Q: How does a binder grip a site where exposed strand backbone and greasy side chains lie among charged residues? The backbone needs hydrogen-bond partners, the greasy surfaces need cover, and the charges need water or a countercharge. That is the problem posed by coenzyme PQQ synthesis protein D from Actinomycetes.

The target sequence is: MKLRADDLTWREIDSELVVLDLRSSTYLTTNASATFLMKQLAVEKSAAELTDALMNQFAISQTDAERDVRAFVDDLDRRGLLVHS

The starting design, a 94-residue minibinder, is: SPEEEAVALISGVLERMESMDVAESREYLKEVMEEEGLTPDELFTVAARYLYVSAKKAIAEAGLEGSDDGFGIFPIPPLVKRITLIMADLEANQ

Modelled complex:
């Protein structure tokens, strides 16, 4: 999975992201963990790769990382922000 | 502060753009870039900071400060969207 390339752009403001979805005319802000995961998805990643990256960056358990990645991916999917290979 | 500067600049720009079409807005925004010494990417970033401040204010008013939910989602004001589209087009044509 990776971020949609078309009609999606962002800027980093104070170590968070402002992500503009021009397709839906909405924007979102991300916290520290969501910012990190969004940056990982500039290239193709698996859920397992995202989980490992989150564990290493934030020193959290695998169970917590898996839950957080699942919630993050489900939310981005619902909003049409992801492309699956 | 960068936040106050972004709010002041973008609020004034939006007020002026209320009476403009896209072509007029494009010429006006070029003048703004020249007066402020900004590239298209830099003015885009100022517009994004304006949105960031608006989002933080809305989160604070809703009593959700410090939430770990990861996302606040908001509509892009139509004239702010116009700024971002014009800046992206100018950047692509450098």
């Amino acid at each position: 999975m990776k971020l949609r390339a078309d009609d999606l752009t962002w800027r980093e403001i104070d170590s968070e992201l402002v992500v503009l979805d021009l397709r839906s005319s909405t924007y979102l802000t991300t916290n520290a963990s969501a910012t990190f995961l969004m940056k990982q998805l500039a290239v193709e990643k698996s859920a397992a790769e995202l989980t490992d990256a989150l564990m290493n960056q934030f020193a959290i358990s695998q169970t917590d990382a898996e839950r957080d990645v699942r919630a993050f991916v489900d939310d981005l999917d619902r909003r049409g922000l992801l492309v699956h290979s | 502060s960068p936040e106050e500067e972004a709010v002041a600049l973008i609020s004034g720009v939006l007020e002026r753009m209320e009476s403009m079409d896209v072509a007029e807005s494009r010429e006006y925004l070029k003048e703004v870039m020249e007066e402020e010494g900004l590239t298209p990417d830099e003015l885009f970033t100022v517009a994004a900071r304006y949105l960031y401040v608006s989002a933080k204010k809305a989160i604070a008013e809703a009593g959700l400060e410090g939430s770990d939910d990861g996302f606040g989602i908001f509509p892009i004001p139509p004239l702010v969207k116009r700024i971002t589209l014009i800046m992206a087009d100018l950047e692509a044509n450098q």

A: Every structure and binding outcome here is computed, not measured. Each candidate carries one or more swaps and is compared with the template, the best design so far.

Q: If a candidate with L51→F and F74→T were built, would it bind better than the starting template?

A: Probably not; it is predicted to fall far short. In the template, binder L51 in helix 3 contacts target L20 and Y27, while binder F74, on the strand, lies against Y27 and pairs with its backbone. The candidate has no reliable modelled placement, so its contacts cannot explain the loss, and neither swap can be singled out.

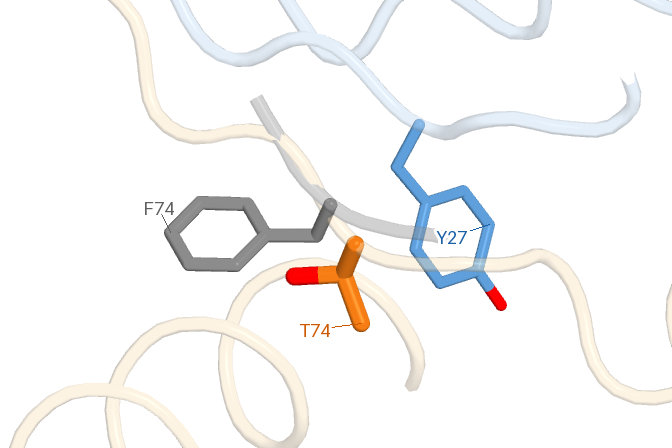
F74→T beside target Y27, with the old side chain gray, the new one orange and the target blue. The close-ups each come from a single predicted structure, whose polar contacts are dashed; the discussion ignores those that don't recur across predictions.

Q: Do F74→V and I76→Y reduce affinity?

A: Yes, predicted affinity drops sharply. Binder V74 keeps both kinds of contact with target Y27. In the following loop, Y76 trades target Y27 for L22, and binder L51 and T84 lose target L20. Valine may cover Y27 less well, or the bulky tyrosine may disturb the fit.

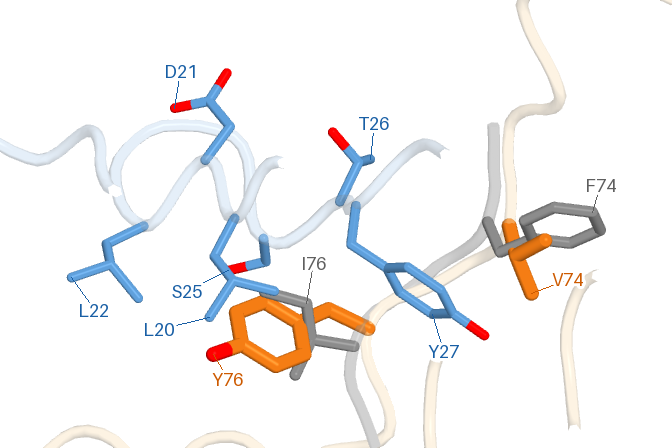
I76→Y and F74→V with target L20, L22, S25, T26 and Y27.

Q: What does A55→I do to the interaction?

A: It loosens the modelled interaction. Binder A55, in helix 3, rests against target Y27, and isoleucine reaches L28 and T29 as well. More contact does not help here, perhaps because a branched side chain crowds a space suited to alanine.

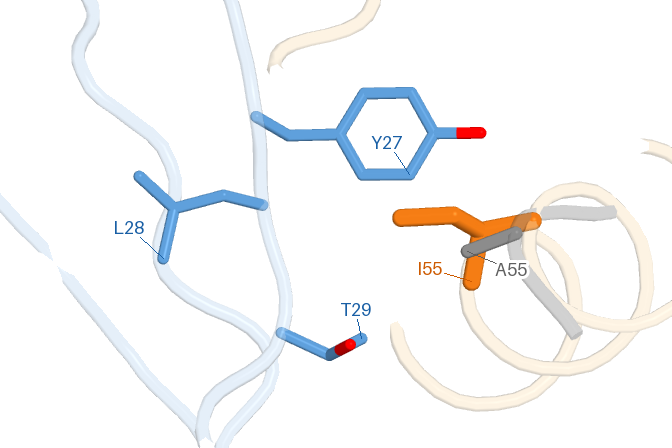
A55→I with target Y27, L28 and T29.

Q: Is a candidate with F44→P and I59→L a weaker or stronger partner?

A: Apparently neither, by prediction. Both swaps lie in helix 3. Binder F44 covers target T9, R11 and L20, whereas proline meets only R11, and position 59 loses a faint touch on target T29. New contacts from binder A48, L51 and T84 may compensate.

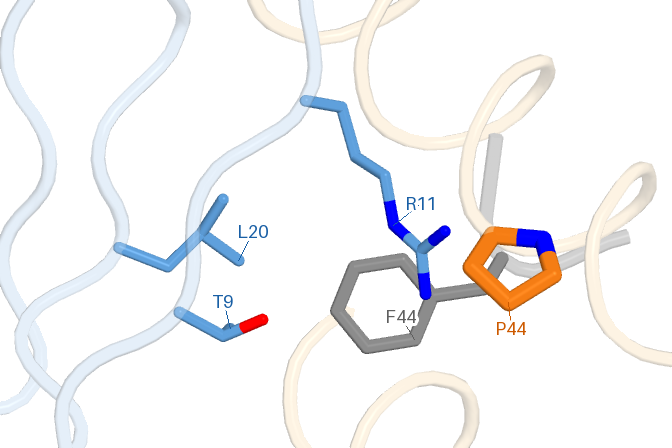
F44→P with target T9, R11 and L20.

Q: Would S54→F make a stronger or weaker candidate?

A: Neither; its predicted binding seems equivalent. Serine and phenylalanine at this helix 3 position both just graze target Y27, so the ring appears to find little to cover. The starting design is still the template.

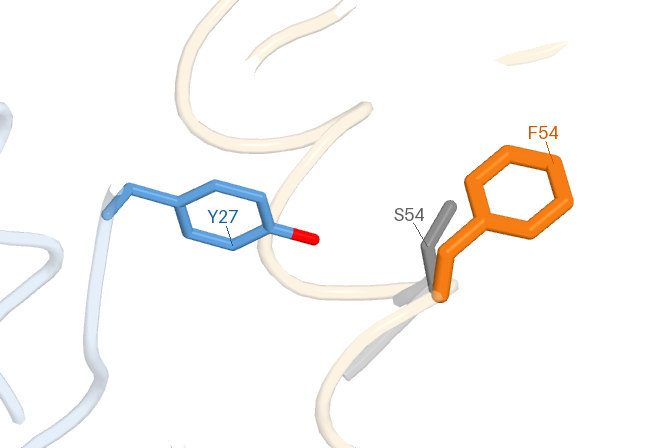
S54→F beside target Y27.

Q: How would you describe the impact of G72→H and I73→E?

A: Most likely positive: predicted binding improves, and this candidate becomes the template. On the binder's strand, position 72 keeps its backbone hydrogen bond to target T29. Binder I73 lies against target T26, L28 and R79; glutamate still touches the first two and forms a salt bridge with R79. That charge pairing is a plausible cause, though the histidine's share is not isolated.

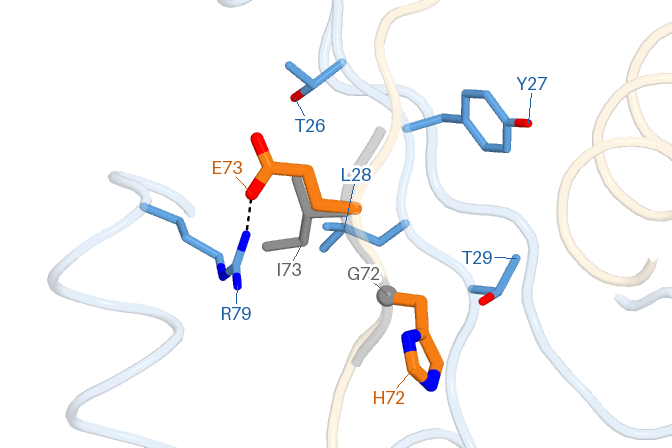
I73→E and G72→H with target T26, L28, T29 and R79.

Q: If D68→T and I76→S were added, would the candidate beat this new template?

A: Probably not; they are predicted to be even. Binder loop position 68 only brushes target N31 either way. Binder S76 gives up isoleucine's contacts with target L20 and Y27, but keeps the backbone bond to S25 and adds a hydrogen bond to the T26 backbone, which may offset the loss.

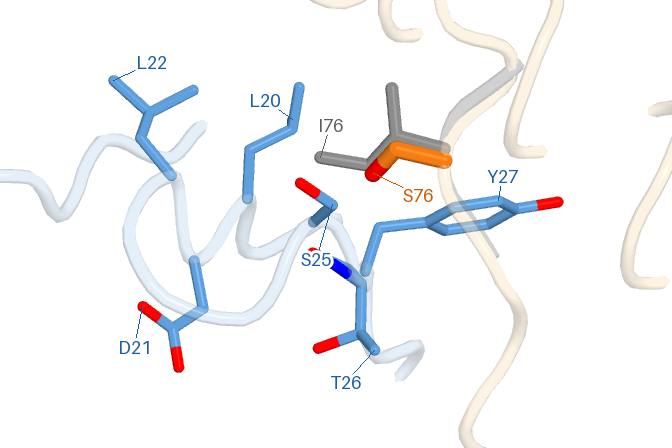
I76→S with target L20, S25, T26 and Y27.

Q: Does R49→K reduce affinity?

A: No, computed affinity seems steady. Binder R49, in helix 3, touches target I13 and forms a salt bridge with D14. Lysine keeps only the I13 contact, while binder D68 gains a hydrogen bond to target N31. The bridge looks dispensable.

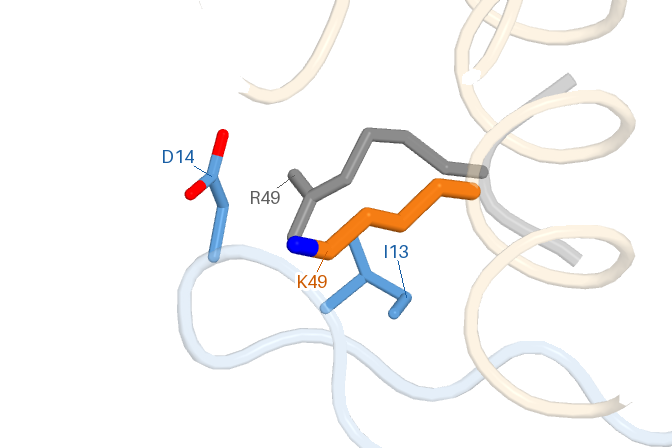
R49→K with target I13 and D14.

Q: What does G70→F do to the interaction?

A: It is predicted to tighten it, so F70 joins H72 and E73 in the template. Glycine in this binder loop offers only a backbone hydrogen bond to target N31. Phenylalanine keeps that bond and settles against A34, A71 and F72 on the target's helices, while the binder's F71 gains target M38 and R79. Shielding this largely nonpolar patch from water probably explains the gain.

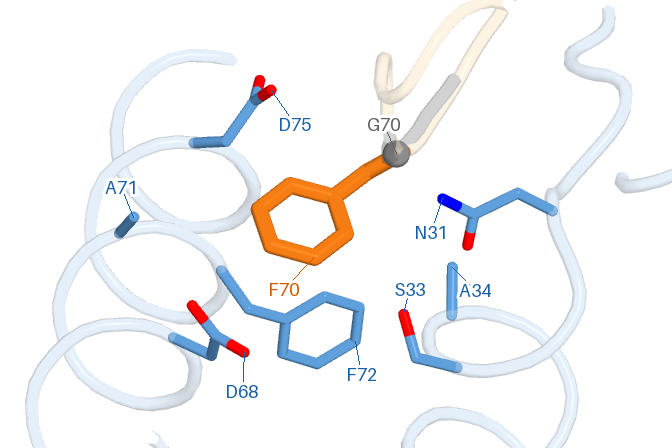
G70→F with target N31, A34, A71 and F72.

Q: Is a candidate with I59→S and K81→V a weaker or stronger partner?

A: Neither, the prediction suggests. Binder K81, in helix 4, leans on target L22 and hydrogen-bonds to its backbone and to S25; valine hardly reaches either residue. Binder S59 has no steady contact, and binder Y52 loses its hydrogen bond to target E16. Added packing by binder L51 and T84 may make up the difference.

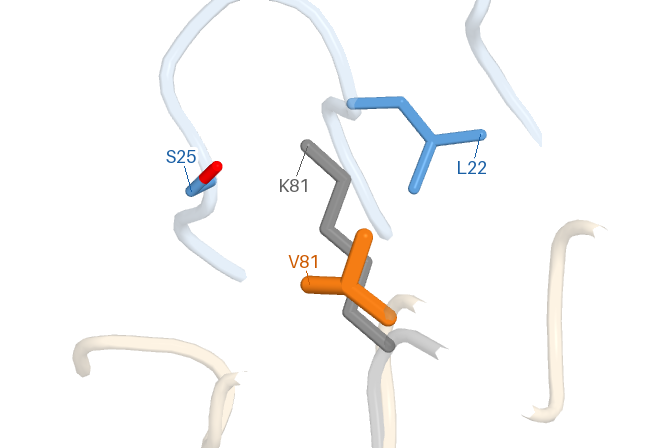
K81→V with target L22 and S25.

Q: Would F71→T with I76→L make a stronger or weaker candidate?

A: Neither; modelled binding seems equivalent. Binder F71, on the strand, fills a broad site that includes target L28, A34, M38, F72 and L76. Threonine gives that up but hydrogen-bonds to target D75 and R79, possibly a fair exchange. The binder's new L76 keeps isoleucine's contacts.

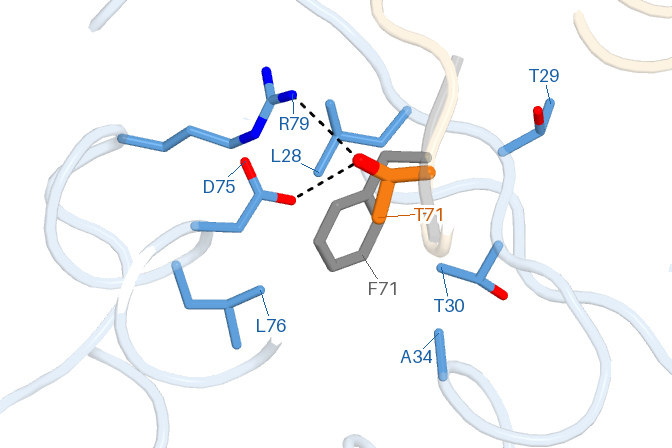
F71→T with target L28, A34, D75, L76 and R79.

Q: What is the impact of E3→R on binding?

A: Negligible, according to the prediction. Binder E3, in helix 1, sits near the like-charged target D14, and arginine turns that into a salt bridge. The contacts alone would suggest a benefit; perhaps water screens these charges too well for it to matter.

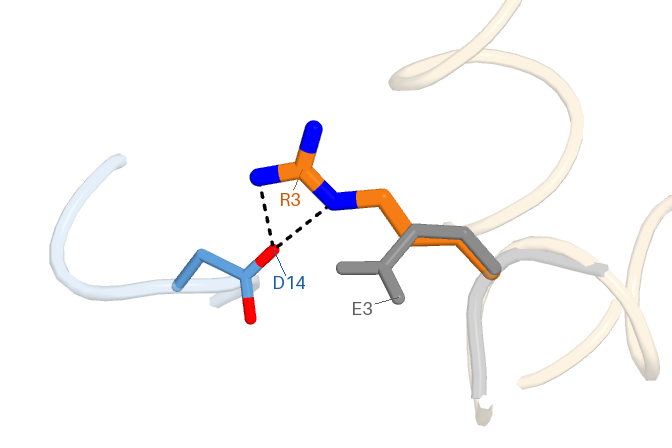
E3→R beside target D14.

Q: If the R49→E candidate were built, would it beat the template?

A: Probably not; the two are expected to bind evenly. Glutamate keeps the contact with target I13 and loses the bridge to D14, which gains a hydrogen bond from binder Y52. Arginine, lysine and glutamate all touch I13 and fare alike, so charge seems unimportant here.

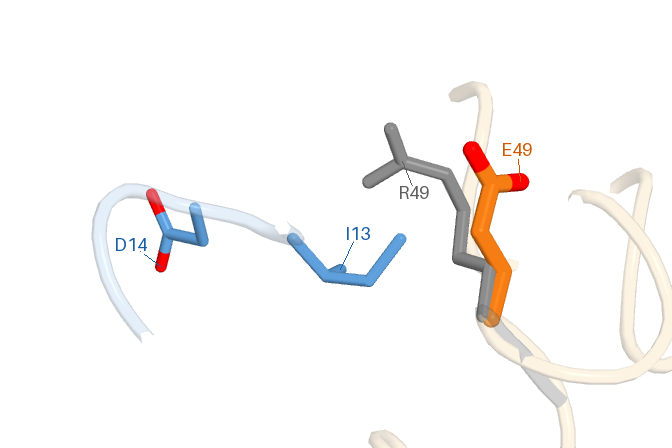
R49→E with target I13 and D14.

Q: Do F44→L and L85→E reduce affinity?

A: No, predicted affinity holds steady. Like proline, leucine at binder position 44 keeps target R11 and loses T9 and L20, while binder A48 and L51 pick up nearby nonpolar contacts. Position 85, in helix 4, only skims target L22 before and after.

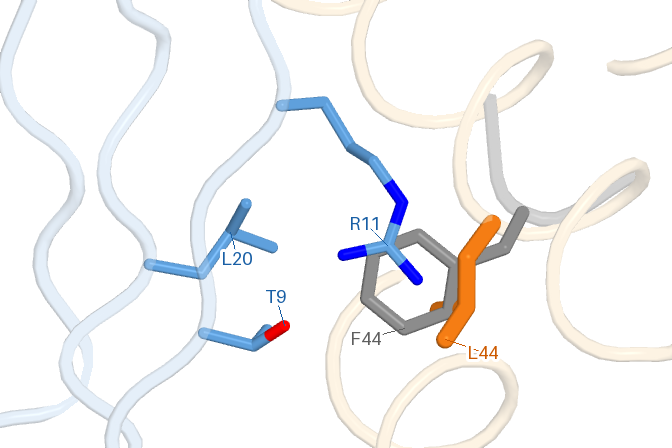
F44→L with target T9, R11 and L20.

Q: What do Y52→A and S54→D do to the interaction?

A: Nothing notable; the modelled interaction holds. Binder Y52, in helix 3, spans target I13, D14, E16 and V18 and hydrogen-bonds to E16. Alanine retains only I13, and binder K56 loses its bridge to E16. Binder D54 stays at the fringe of target Y27. Binder A48 and L51 now reach target V18, which may compensate for the missing ring.

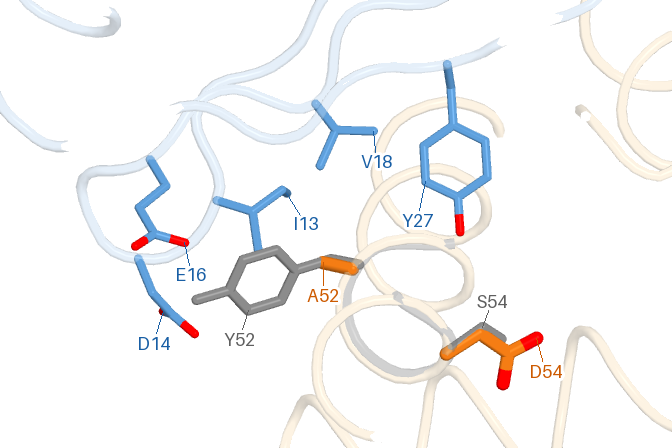
Y52→A and S54→D with target I13, D14, E16, V18 and Y27.

Q: Is a candidate with F70→M and I76→V a weaker or stronger partner?

A: Apparently neither, in the computed comparison. Binder M70 keeps the backbone bond to target N31 and still covers A34 and F72, though not A71. Binder V76 preserves isoleucine's contacts. A flexible hydrophobic side chain seems able to stand in for the ring.

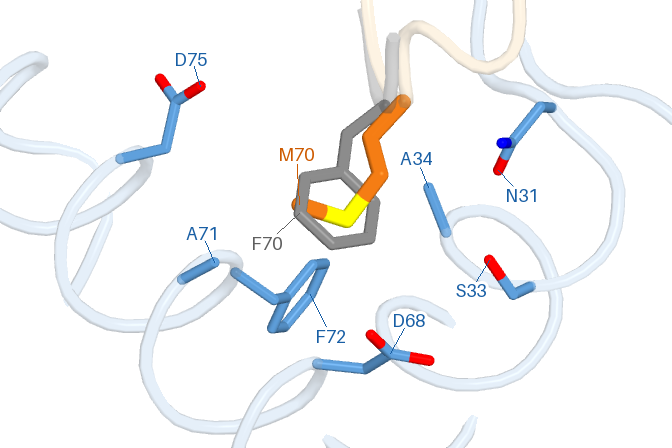
F70→M with target N31, A34, A71 and F72.

Q: Which design comes out best overall?

A: The template carrying G72→H, I73→E and G70→F. It is predicted to bind far better than the start, with a confidently modelled interface.

Its sequence is: SPEEEAVALISGVLERMESMDVAESREYLKEVMEEEGLTPDELFTVAARYLYVSAKKAIAEAGLEGSDDFFHEFPIPPLVKRITLIMADLEANQ

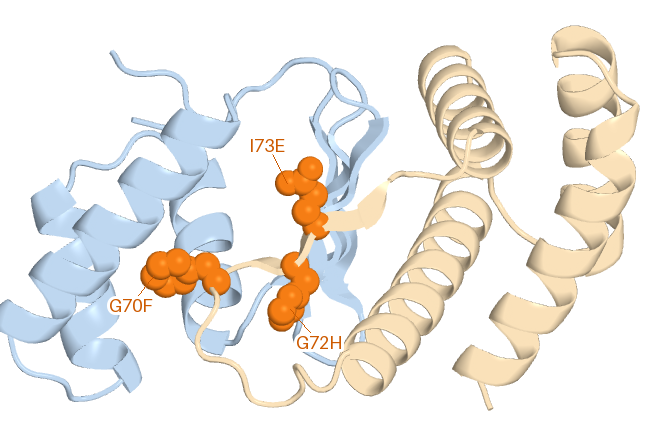
The whole final complex, with the target pale blue, the binder pale orange and the side chains that differ from the start as orange spheres.

Q: So what does this target want from a binder?

A: The predictions favor a strand and flanking loops that pair with the target's backbone, joining binder positions 70, 72, 74 and 76 to target N31, T29, Y27 and S25. They favor a sizeable hydrophobic residue at 70, phenylalanine or methionine, over target A34 and F72. They also favor glutamate at 73 facing target R79, though that gain is seen only together with binder H72.

Around target Y27, they favor keeping binder L51, F74 and a small residue at 55. Isoleucine at 55 is best avoided, as are L51→F with F74→T and F74→V with I76→Y. Both large predicted losses remove the F74 ring, which implicates it without isolating it.

Elsewhere there is latitude, although much of it is seen in paired swaps. Binder position 71 can pack as phenylalanine or hydrogen-bond as threonine, and 76 accepts isoleucine, leucine, valine or serine. Positions 44, 52 and 81 tolerate smaller side chains, and changing the charges near target D14 brings no predicted gain. Above all, the predictions favor paired backbone, an uncrowded fit around target Y27 and nonpolar cover for the patch on the target's helices.